The target is the transcription regulator PadR N-terminal domain-containing protein from Candidatus Bathyarchaeota archaeon.

Target sequence: MKIDRNSNLRVRVIKTFTDILVIKYLKNKPSSSGYQILRYLNETLSIPFSPGTIYNEVYTLERKGFIKSSGNQDCRYYSLTVQGEELLNETVGKKKEIQDIVAEILSK

Starting nanobody, numbered sequentially along the chain: DVQLVESGGGLVQPGGSLRLSCAASGDSFRVIVMGWYRQAPGKQRELVATIFSQGSTVYADSVKGRFTISRDNAKNTVYLQMNSLRPEDTAVYYCNALYKTPDGRFVDYWGQGTLVTVSS

Modelled complex:
Amino acid sequence: MKIDRNSNLRVRVIKTFTDILVIKYLKNKPSSSGYQILRYLNETLSIPFSPGTIYNEVYTLERKGFIKSSGNQDCRYYSLTVQGEELLNETVGKKKEIQDIVAEILSK
Amino acid sequence: DVQLVESGGGLVQPGGSLRLSCAASGDSFRVIVMGWYRQAPGKQRELVATIFSQGSTVYADSVKGRFTISRDNAKNTVYLQMNSLRPEDTAVYYCNALYKTPDGRFVDYWGQGTLVTVSS
């Protein structure tokens, strides 16, 4: 099979922000499981996030203190912490800077 | 290390039924979720159904009431019973296993895929 480089590029760019995408979801839908996060992101972005990708991202975000867990054995639910909300606000506030960085990377 | 082998795909008429199987081998004790995903031509891979090690299940809305996921713990095999099949169910169906490593990280294992074609 030939590799579709255009489809691959979109997926690569969006996946660069997987941490922010998870945090944004949890701001709007607190107390969500890793699976609910996975399902929402796959459906909303039409990107084939794997279960492992989302579960590892959730694991990492929790260890960094951006989200916290509660609930049962197999039914862990995640919510955004104050630090996680601050990270989201800071990243959104750097929208112009991020756009400029991408423009710089793509310049000749 | 986990290996997944799917079977049961094929050509079926609308309204028909098909049963997919996914046998897990290797270190399957640490697999916490197994499931079925599908990818139709020109579309992104999407969830069909998952089953957790303790038996709870999740289904995509488009298949609820028509598809049933089940598990045979003794055989480390997961099944997808597909009833009332429609042309929009045509896709390559992939088995996935979510493996939790001893240090708490997660690894996906995927099967090679099995083609399901629903055509009159």
């Amino acid at each position: 099979m030939k590799i579709d480089r255009n489809s691959n590029l979109r997926v690569r760019v969006i996946k660069t922000f997987t941490d922010i995408l998870v945090i944004k979801y949890l701001k709007n839908k607190p107390s969500s499981s890793g699976y609910q996060i996975l399902r929402y992101l796959n459906e909303t972005l039409s990107i084939p996030f794997s279960p492992g990708t989302i579960y590892n991202e959730v694991y990492t975000l929790e260890r960094k203190g951006f989200i916290k867990s509660s609930g049962n054995q197999d039914c862990r639910y995640y919510s955004l912490t104050v630090q996680g909300e601050e990270l989201l606000n800071e990243t959104v506030g750097k929208k112009k800077e991020i756009q400029d960085i991408v423009a710089e990377i793509l310049s000749k | 290390d986990v290996q997944l082998v799917e079977s049961g795909g094929g050509l079926v008429q609308p309204g028909g039924s098909l049963r997919l199987s996914c046998a897990a081998s290797g270190d399957s004790f640490r697999v916490i979720v197994m499931g079925w995903y599908r990818q139709a031509p020109g579309k992104q891979r999407e969830l069909v159904a998952t089953i957790f090690s303790q038996g709870s299940t999740v289904y995509a809305d488009s298949v609820k009431g028509r598809f049933t996921i089940s598990r045979d713990n003794a055989k480390n095999t997961v099944y997808l019973q597909m009833n009332s099949l429609r042309p929009e169910d045509t896709a390559v169906y992939y088995c996935n296993a979510l493996y939790k490593t001893p240090d708490g990280r997660f690894v996906d294992y995927w099967g090679q895929g099995t083609l399901v074609t629903v055509s009159s």

All structures and binding outcomes here come from computation, and none has been measured.

## Round 1: Position 106

With phenylalanine 106 to tyrosine in CDR3, the binder is predicted to track the starting design, the first reference, closely. Either ring lies against the target's Tyr55 and Asn56, and the backbone hydrogen bond to Asn56 persists. The added hydroxyl finds no evident partner, and Phe106 stays.

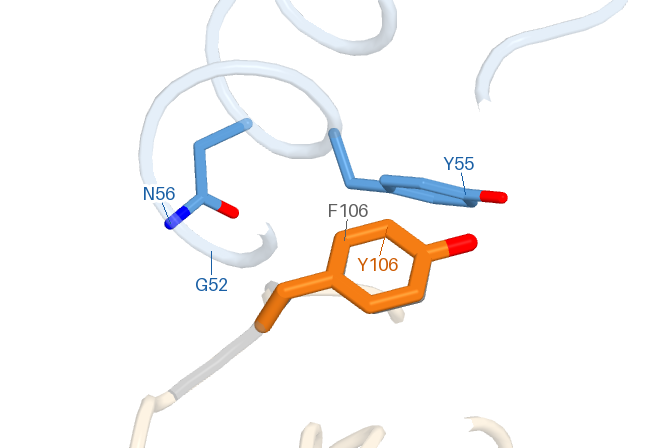
Phenylalanine 106 to tyrosine, with the old side chain gray, the new one orange, and target residues Gly52, Tyr55 and Asn56 blue. These views use one predicted model apiece and draw its polar contacts as dashes; a bond that most other predictions lack is treated as absent in the text.

## Round 2: Position 52

The phenylalanine 52 to asparagine variant shows essentially unchanged predicted binding. This CDR2 ring only grazes the target's Tyr35 and Tyr55, and the smaller amide only grazes its Asp74, so little seems to be at stake in this pose. Binder Gln44 gains contact with target Pro48, but the mutation is not kept.

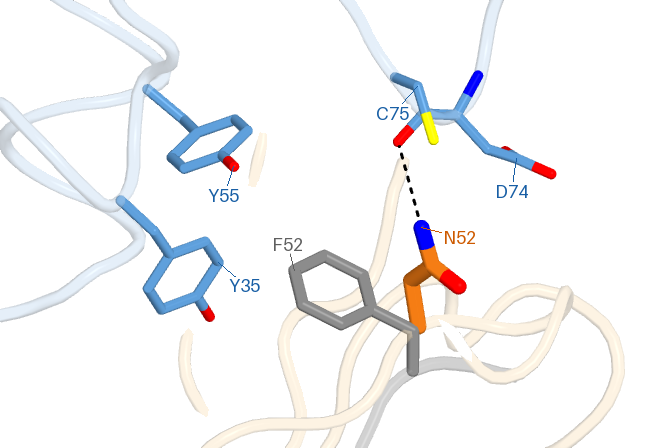
Phenylalanine 52 to asparagine, with target Tyr35, Tyr55, Asp74 and Cys75.

## Round 3: Position 96

The binder takes asparagine 96 to histidine in CDR3, and the predicted outcome is a large improvement. Both side chains sit against the target's Pro51. Elsewhere, binder Phe52 now rests on target Asp74, and binder Gln54 makes a backbone hydrogen bond to that same residue.

Histidine may cover the nonpolar proline ring better than a small, strongly polar amide does, though the shifts in CDR2 could also contribute. The His96 design becomes the reference.

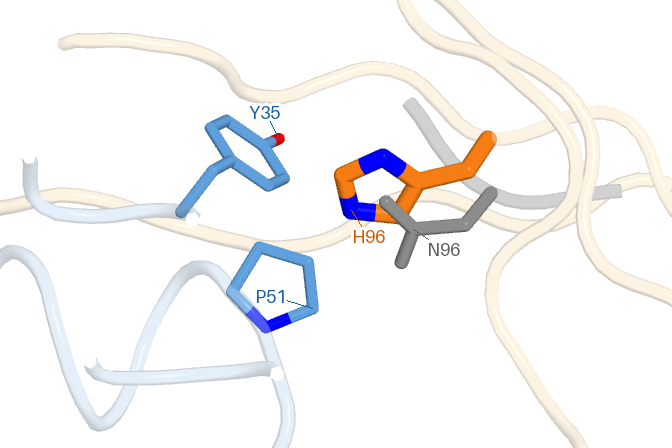
Asparagine 96 to histidine, with target Tyr35 and Pro51.

## Round 4: Position 52

Modelled binding of the phenylalanine 52 to histidine variant parallels the reference. The more polar ring keeps contact with the target's Asp74 but leaves its Tyr35. Binder Ser56 gains a hydrogen bond to the Asp74 backbone, while the backbone bond from binder Gln54 disappears. These changes may roughly cancel, and Phe52 is retained.

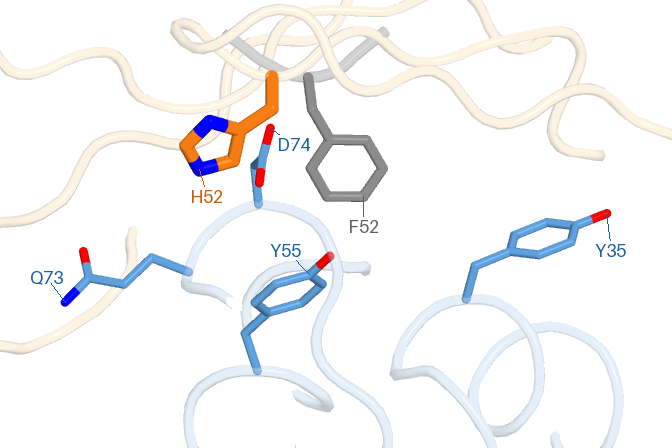
Phenylalanine 52 to histidine, with target Tyr35, Tyr55, Gln73 and Asp74.

## Round 5: Position 56

Bearing serine 56 to glutamate in CDR2, the binder is predicted to bind less strongly. Serine fits against the target's Asp74, whereas glutamate just brushes its Cys75, and binder Gln54 loses its backbone hydrogen bond to Asp74. Repulsion between neighbouring carboxylates is a plausible cause while the loop lies this close to Asp74. Ser56 stays.

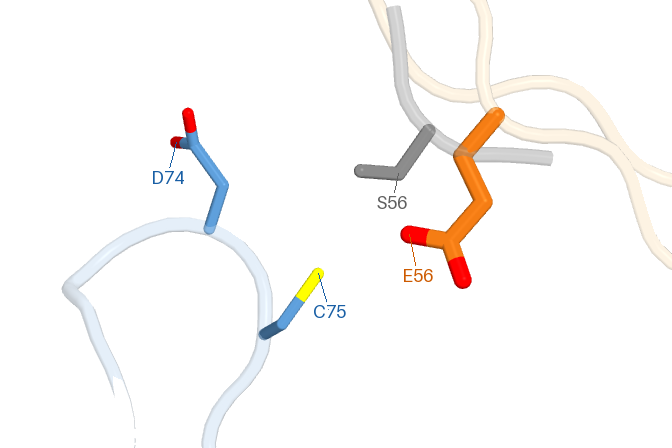
Serine 56 to glutamate, with target Asp74 and Cys75.

## Round 6: Position 98

As long as leucine 98 to asparagine is included, the binder is expected to fall far short of the reference. This CDR3 leucine lies against the target's Pro51 and Tyr55, and the variant cannot be placed reliably on the target. Asparagine is similar in size but polar, which suggests that these rings need a hydrophobic partner. Leu98 is kept.

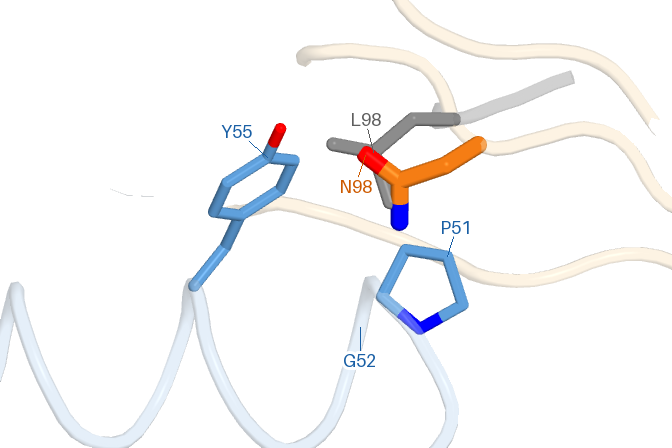
Leucine 98 to asparagine, with target Pro51, Gly52 and Tyr55.

## Round 7: Position 108

The aspartate 108 to serine variant shows sharply reduced predicted binding. In the reference, this CDR3 aspartate hydrogen bonds to the target's Ser50 and to the backbone of its Gly52. With serine, no dependable binding arrangement emerges.

Those target residues lie at the start of a helix, where exposed backbone NH groups commonly welcome a negative charge. A short, neutral serine is probably a poor substitute, and Asp108 stays.

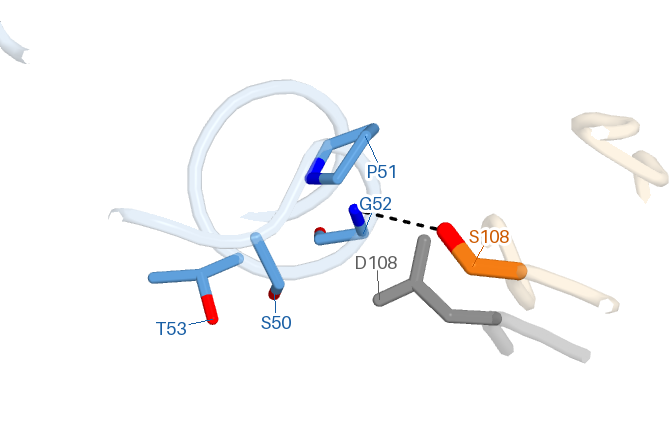
Aspartate 108 to serine, with target Ser50, Pro51, Gly52 and Thr53.

## Round 8: Position 108

The mutation is aspartate 108 to tyrosine, and the computed outcome is a steep decline. The complex is too uncertain to assign tyrosine any contacts. Its hydroxyl can form hydrogen bonds, but at the end of a bulky, uncharged ring it seems unlikely to meet the target's Ser50 and Gly52 as aspartate does. The reference stands.

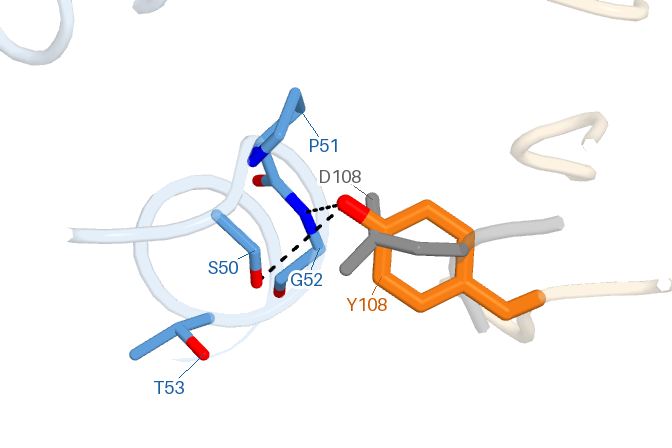
Aspartate 108 to tyrosine, shown with target residues Ser50 through Thr53.

## Round 9: Position 98

The leucine 98 to valine variant underperforms the reference in predicted binding. Valine still meets the target's Tyr55 but no longer reaches its Pro51. The penalty is milder than with asparagine, suggesting that hydrophobic character preserves part of the interaction and that leucine's extra length supplies the rest. Leu98 remains.

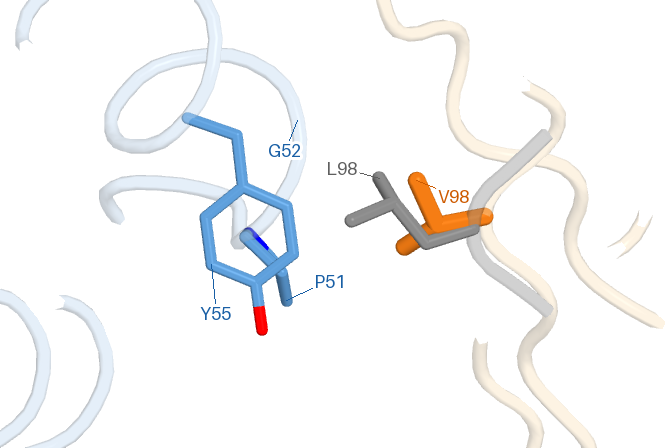
Leucine 98 to valine, with target Pro51, Gly52 and Tyr55.

## Round 10: Position 108

Carrying aspartate 108 to glycine, the binder is predicted to bind far less strongly. Its position on the target is left unresolved. Glycine has no side chain to offer the target's Ser50 and Gly52, and it may also loosen CDR3. Crowding alone is therefore unlikely to explain this position's sensitivity. The mutation is dropped.

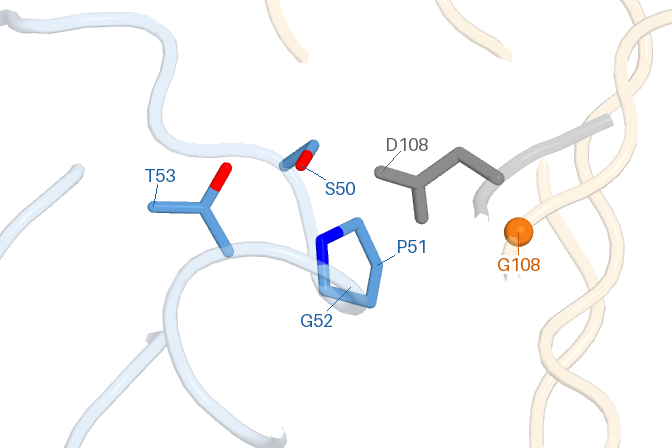
Aspartate 108 to glycine, with target Ser50, Pro51, Gly52 and Thr53.

## Round 11: Position 108

With aspartate 108 to glutamine included, the binder is expected to trail the reference by a wide margin. Again there is no trustworthy model of the complex. Glutamine offers hydrogen bonding groups but is neutral and longer, so the site at the target's Ser50 and Gly52 appears to need aspartate's charge, its reach, or both. Asp108 is retained.

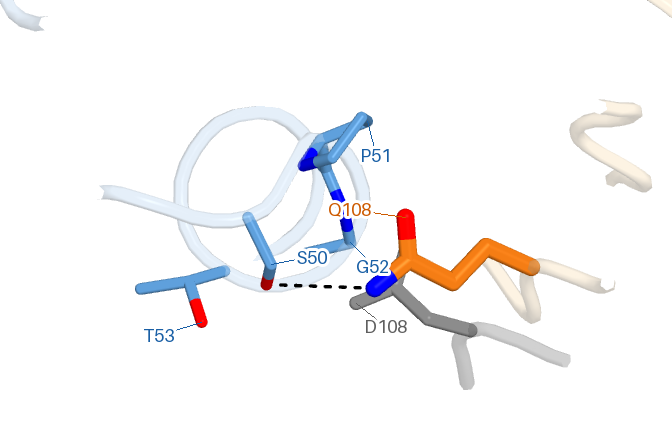
Aspartate 108 to glutamine, shown with target residues Ser50 through Thr53.

## Round 12: Position 33

The valine 33 to leucine variant, altered in CDR1, shows improved predicted binding. Both residues lean on the target's Tyr35, but the surroundings shift. Binder Thr50 gains a hydrogen bond to Tyr35, and binder Arg30 gains a hydrogen bond to target Gln73 and a salt bridge with target Asp74. Binder Phe52 gives up its packing on Asp74, and binder Gln54 its backbone bond there.

The longer leucine may seat the binder better around Tyr35. This design, carrying Leu33 and His96, becomes the reference.

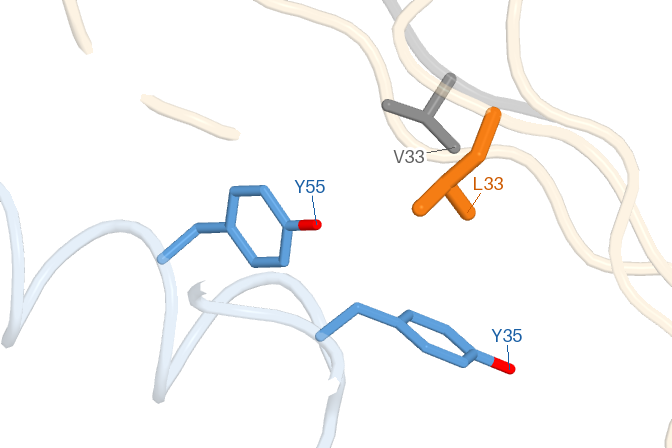
Valine 33 to leucine, with target Tyr35 and Tyr55.

## Round 13: Position 56

Serine 56 to glutamate is now made in the Leu33 reference, and the predicted outcome is no appreciable change. Neither residue holds a lasting contact with the target, which may be why the charge is tolerated here, unlike in round 5. Binder Arg30 loses its links to target Gln73 and Asp74 without evident cost, so they may contribute little. Ser56 stays.

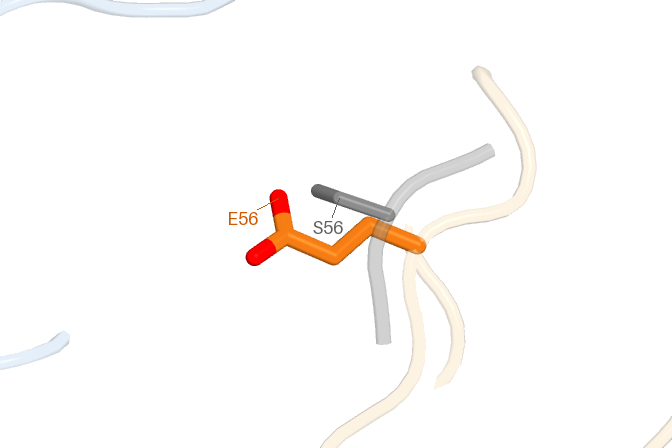
Serine 56 to glutamate, with no target residue near enough to draw.

## Round 14: Position 52

Modelled binding of the phenylalanine 52 to asparagine variant falls far below the current reference. Phenylalanine rests on the target's Tyr35, while asparagine makes no consistent contact. Binder Arg30 lets go of target Gln73 and Asp74, and a new contact between binder Arg105 and target Tyr59 does not compensate.

The same mutation is neutral in round 2, where the ring only skims the target. It seems to matter more with Leu33 and His96 present, so a tolerated mutation deserves retesting when the background changes. Phe52 is kept.

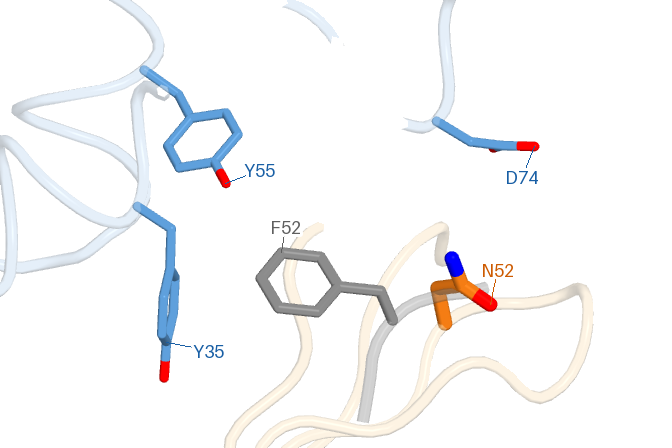
Phenylalanine 52 to asparagine, with target Tyr35, Tyr55 and Asp74.

## Round 15: Position 57

Bearing threonine 57 to isoleucine in CDR2, the binder is predicted to bind with about the same strength. Neither side chain engages the target steadily, so the added hydrophobic surface apparently has nothing to cover. The bonds from binder Arg30 to target Gln73 and Asp74 again vanish without a penalty. The reference is unchanged.

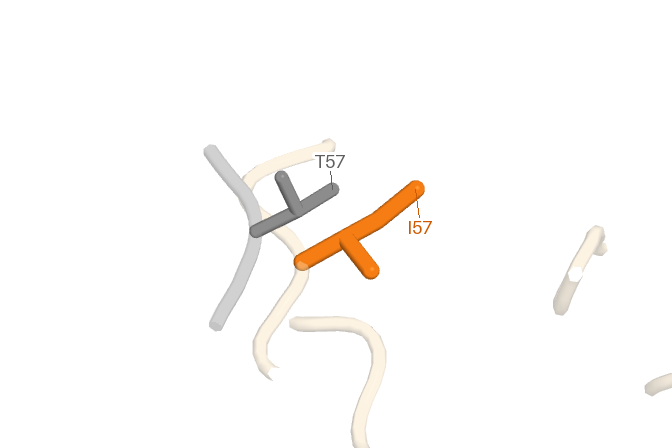
Threonine 57 to isoleucine, with no target residue within drawing range.

## Round 16: Position 52

With phenylalanine 52 to arginine in place, the binder is expected to underperform the reference severely. Arginine trades the ring's contact with target Tyr35 for a hydrogen bond to target Tyr55. Binder Leu33 also comes off Tyr35, and binder Arg30 parts from target Gln73 and Asp74. Since the Arg30 bonds appear dispensable, the lost nonpolar cover on Tyr35 is the likelier cause. Phe52 remains.

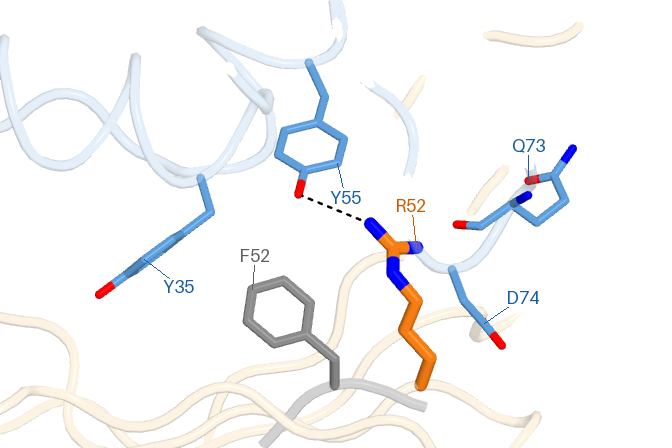
Phenylalanine 52 to arginine, with target Tyr35, Tyr55, Gln73 and Asp74.

## Round 17: Position 96

The histidine 96 to valine variant shows about the same predicted binding as the reference. Valine keeps the contact with target Pro51. Binder Leu33 also reaches target Tyr55, binder Tyr37 hydrogen bonds to the backbone of target Phe49, and binder Gln44 bonds to target Ser7, all without a net gain.

The benefit in round 3 thus seems not to require histidine's particular chemistry, and may reflect better packing on proline than asparagine provides. His96 is carried forward.

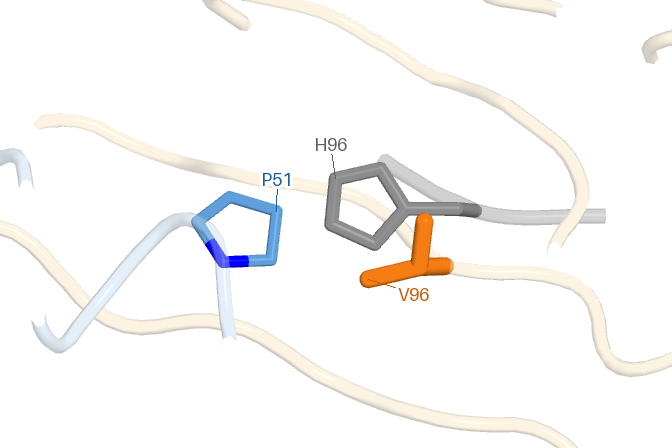
Histidine 96 to valine, with target Pro51.

## Round 18: Position 108

The binder receives aspartate 108 to arginine, and the predicted result is a large decline. No credible placement on the target is found. A long, positive side chain probably cannot replace the compact carboxylate that accepts hydrogen bonds from the target's Ser50 and Gly52. Asp108 stays.

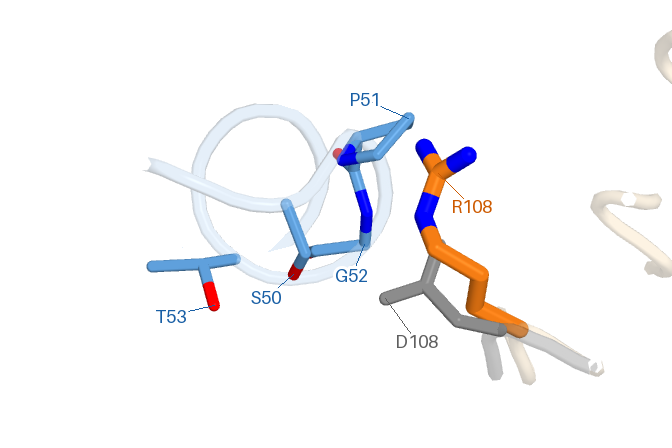
Aspartate 108 to arginine, laid onto the earlier design's pose, with target Ser50 through Thr53.

## Round 19: Position 32

The isoleucine 32 to tryptophan variant underperforms the reference in computed binding. This CDR1 isoleucine only skims target Tyr55, whereas tryptophan settles against target Gln73. Binder Ser53 gains a hydrogen bond to Gln73, and binder Phe52 and Gln54 regain their contacts with target Asp74. Meanwhile binder Arg30 loses its bonds to that loop, and binder Leu33 leaves target Tyr35.

The bulky indole may draw the binder toward the loop at the expense of more useful packing on Tyr35. Ile32 is kept.

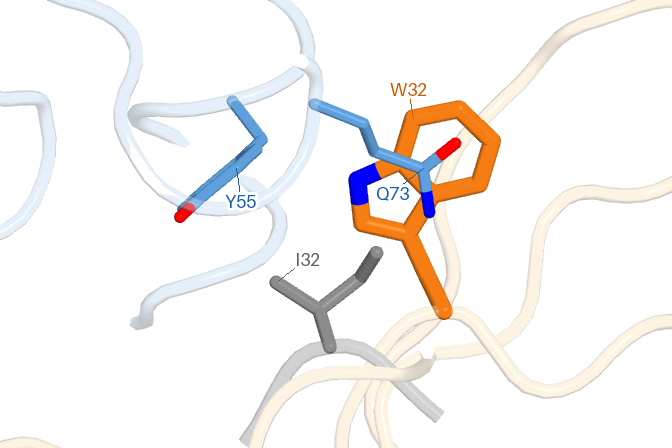
Isoleucine 32 to tryptophan, with target Tyr55 and Gln73.

## The final design

The best design overall is the round 12 reference, combining asparagine 96 to histidine with valine 33 to leucine. Its predicted binding is far better than that of the starting nanobody, although confidence in the modelled interface is only moderate.

Final sequence: DVQLVESGGGLVQPGGSLRLSCAASGDSFRVILMGWYRQAPGKQRELVATIFSQGSTVYADSVKGRFTISRDNAKNTVYLQMNSLRPEDTAVYYCHALYKTPDGRFVDYWGQGTLVTVSS

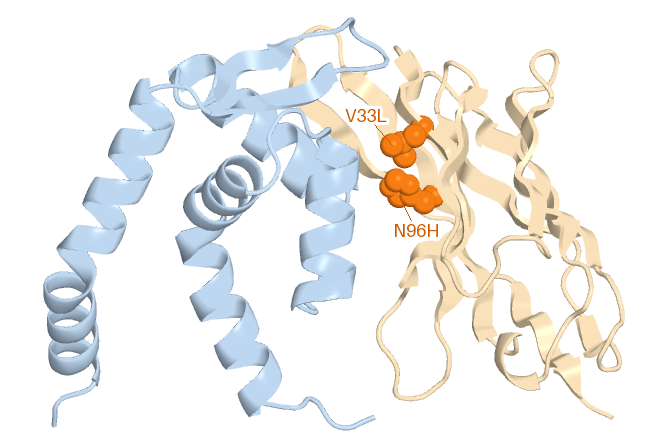
The whole final complex, with the target pale blue, the binder pale orange, and the side chains that differ from the start as orange spheres.

## What the target wants from a binder

The predictions favor a CDR3 fitted to the target helix that begins at Pro51. Binder Asp108 bonds to target Ser50 and the Gly52 backbone, and serine, tyrosine, glycine, glutamine and arginine all fare far worse. Binder position 98 calls for a hydrophobic side chain long enough to span target Pro51 and Tyr55, as leucine does. At binder position 96, histidine is preferred to asparagine against Pro51, and valine serves about as well. Phenylalanine or tyrosine suits binder position 106, against target Tyr55 and Asn56.

They also favor nonpolar cover on target Tyr35, supplied by binder Leu33, Phe52 and Val58, alongside a hydrogen bond from binder Thr50. In the binder's framework, Tyr37 meets target Pro51 and Leu47 meets target Arg39. Tyr37, Leu47, Thr50 and Val58 are untested by mutation.

The predictions argue against replacing binder Asp108, shortening Leu98 or making it polar, putting tryptophan at position 32, and putting asparagine or arginine at position 52 once Leu33 and His96 are present. Glutamate at binder position 56 is disfavored when that position lies beside target Asp74. Polar contacts with the target's Gln73 and Asp74 can come and go with little predicted effect, and do not appear worth gaining at the cost of packing on Tyr35.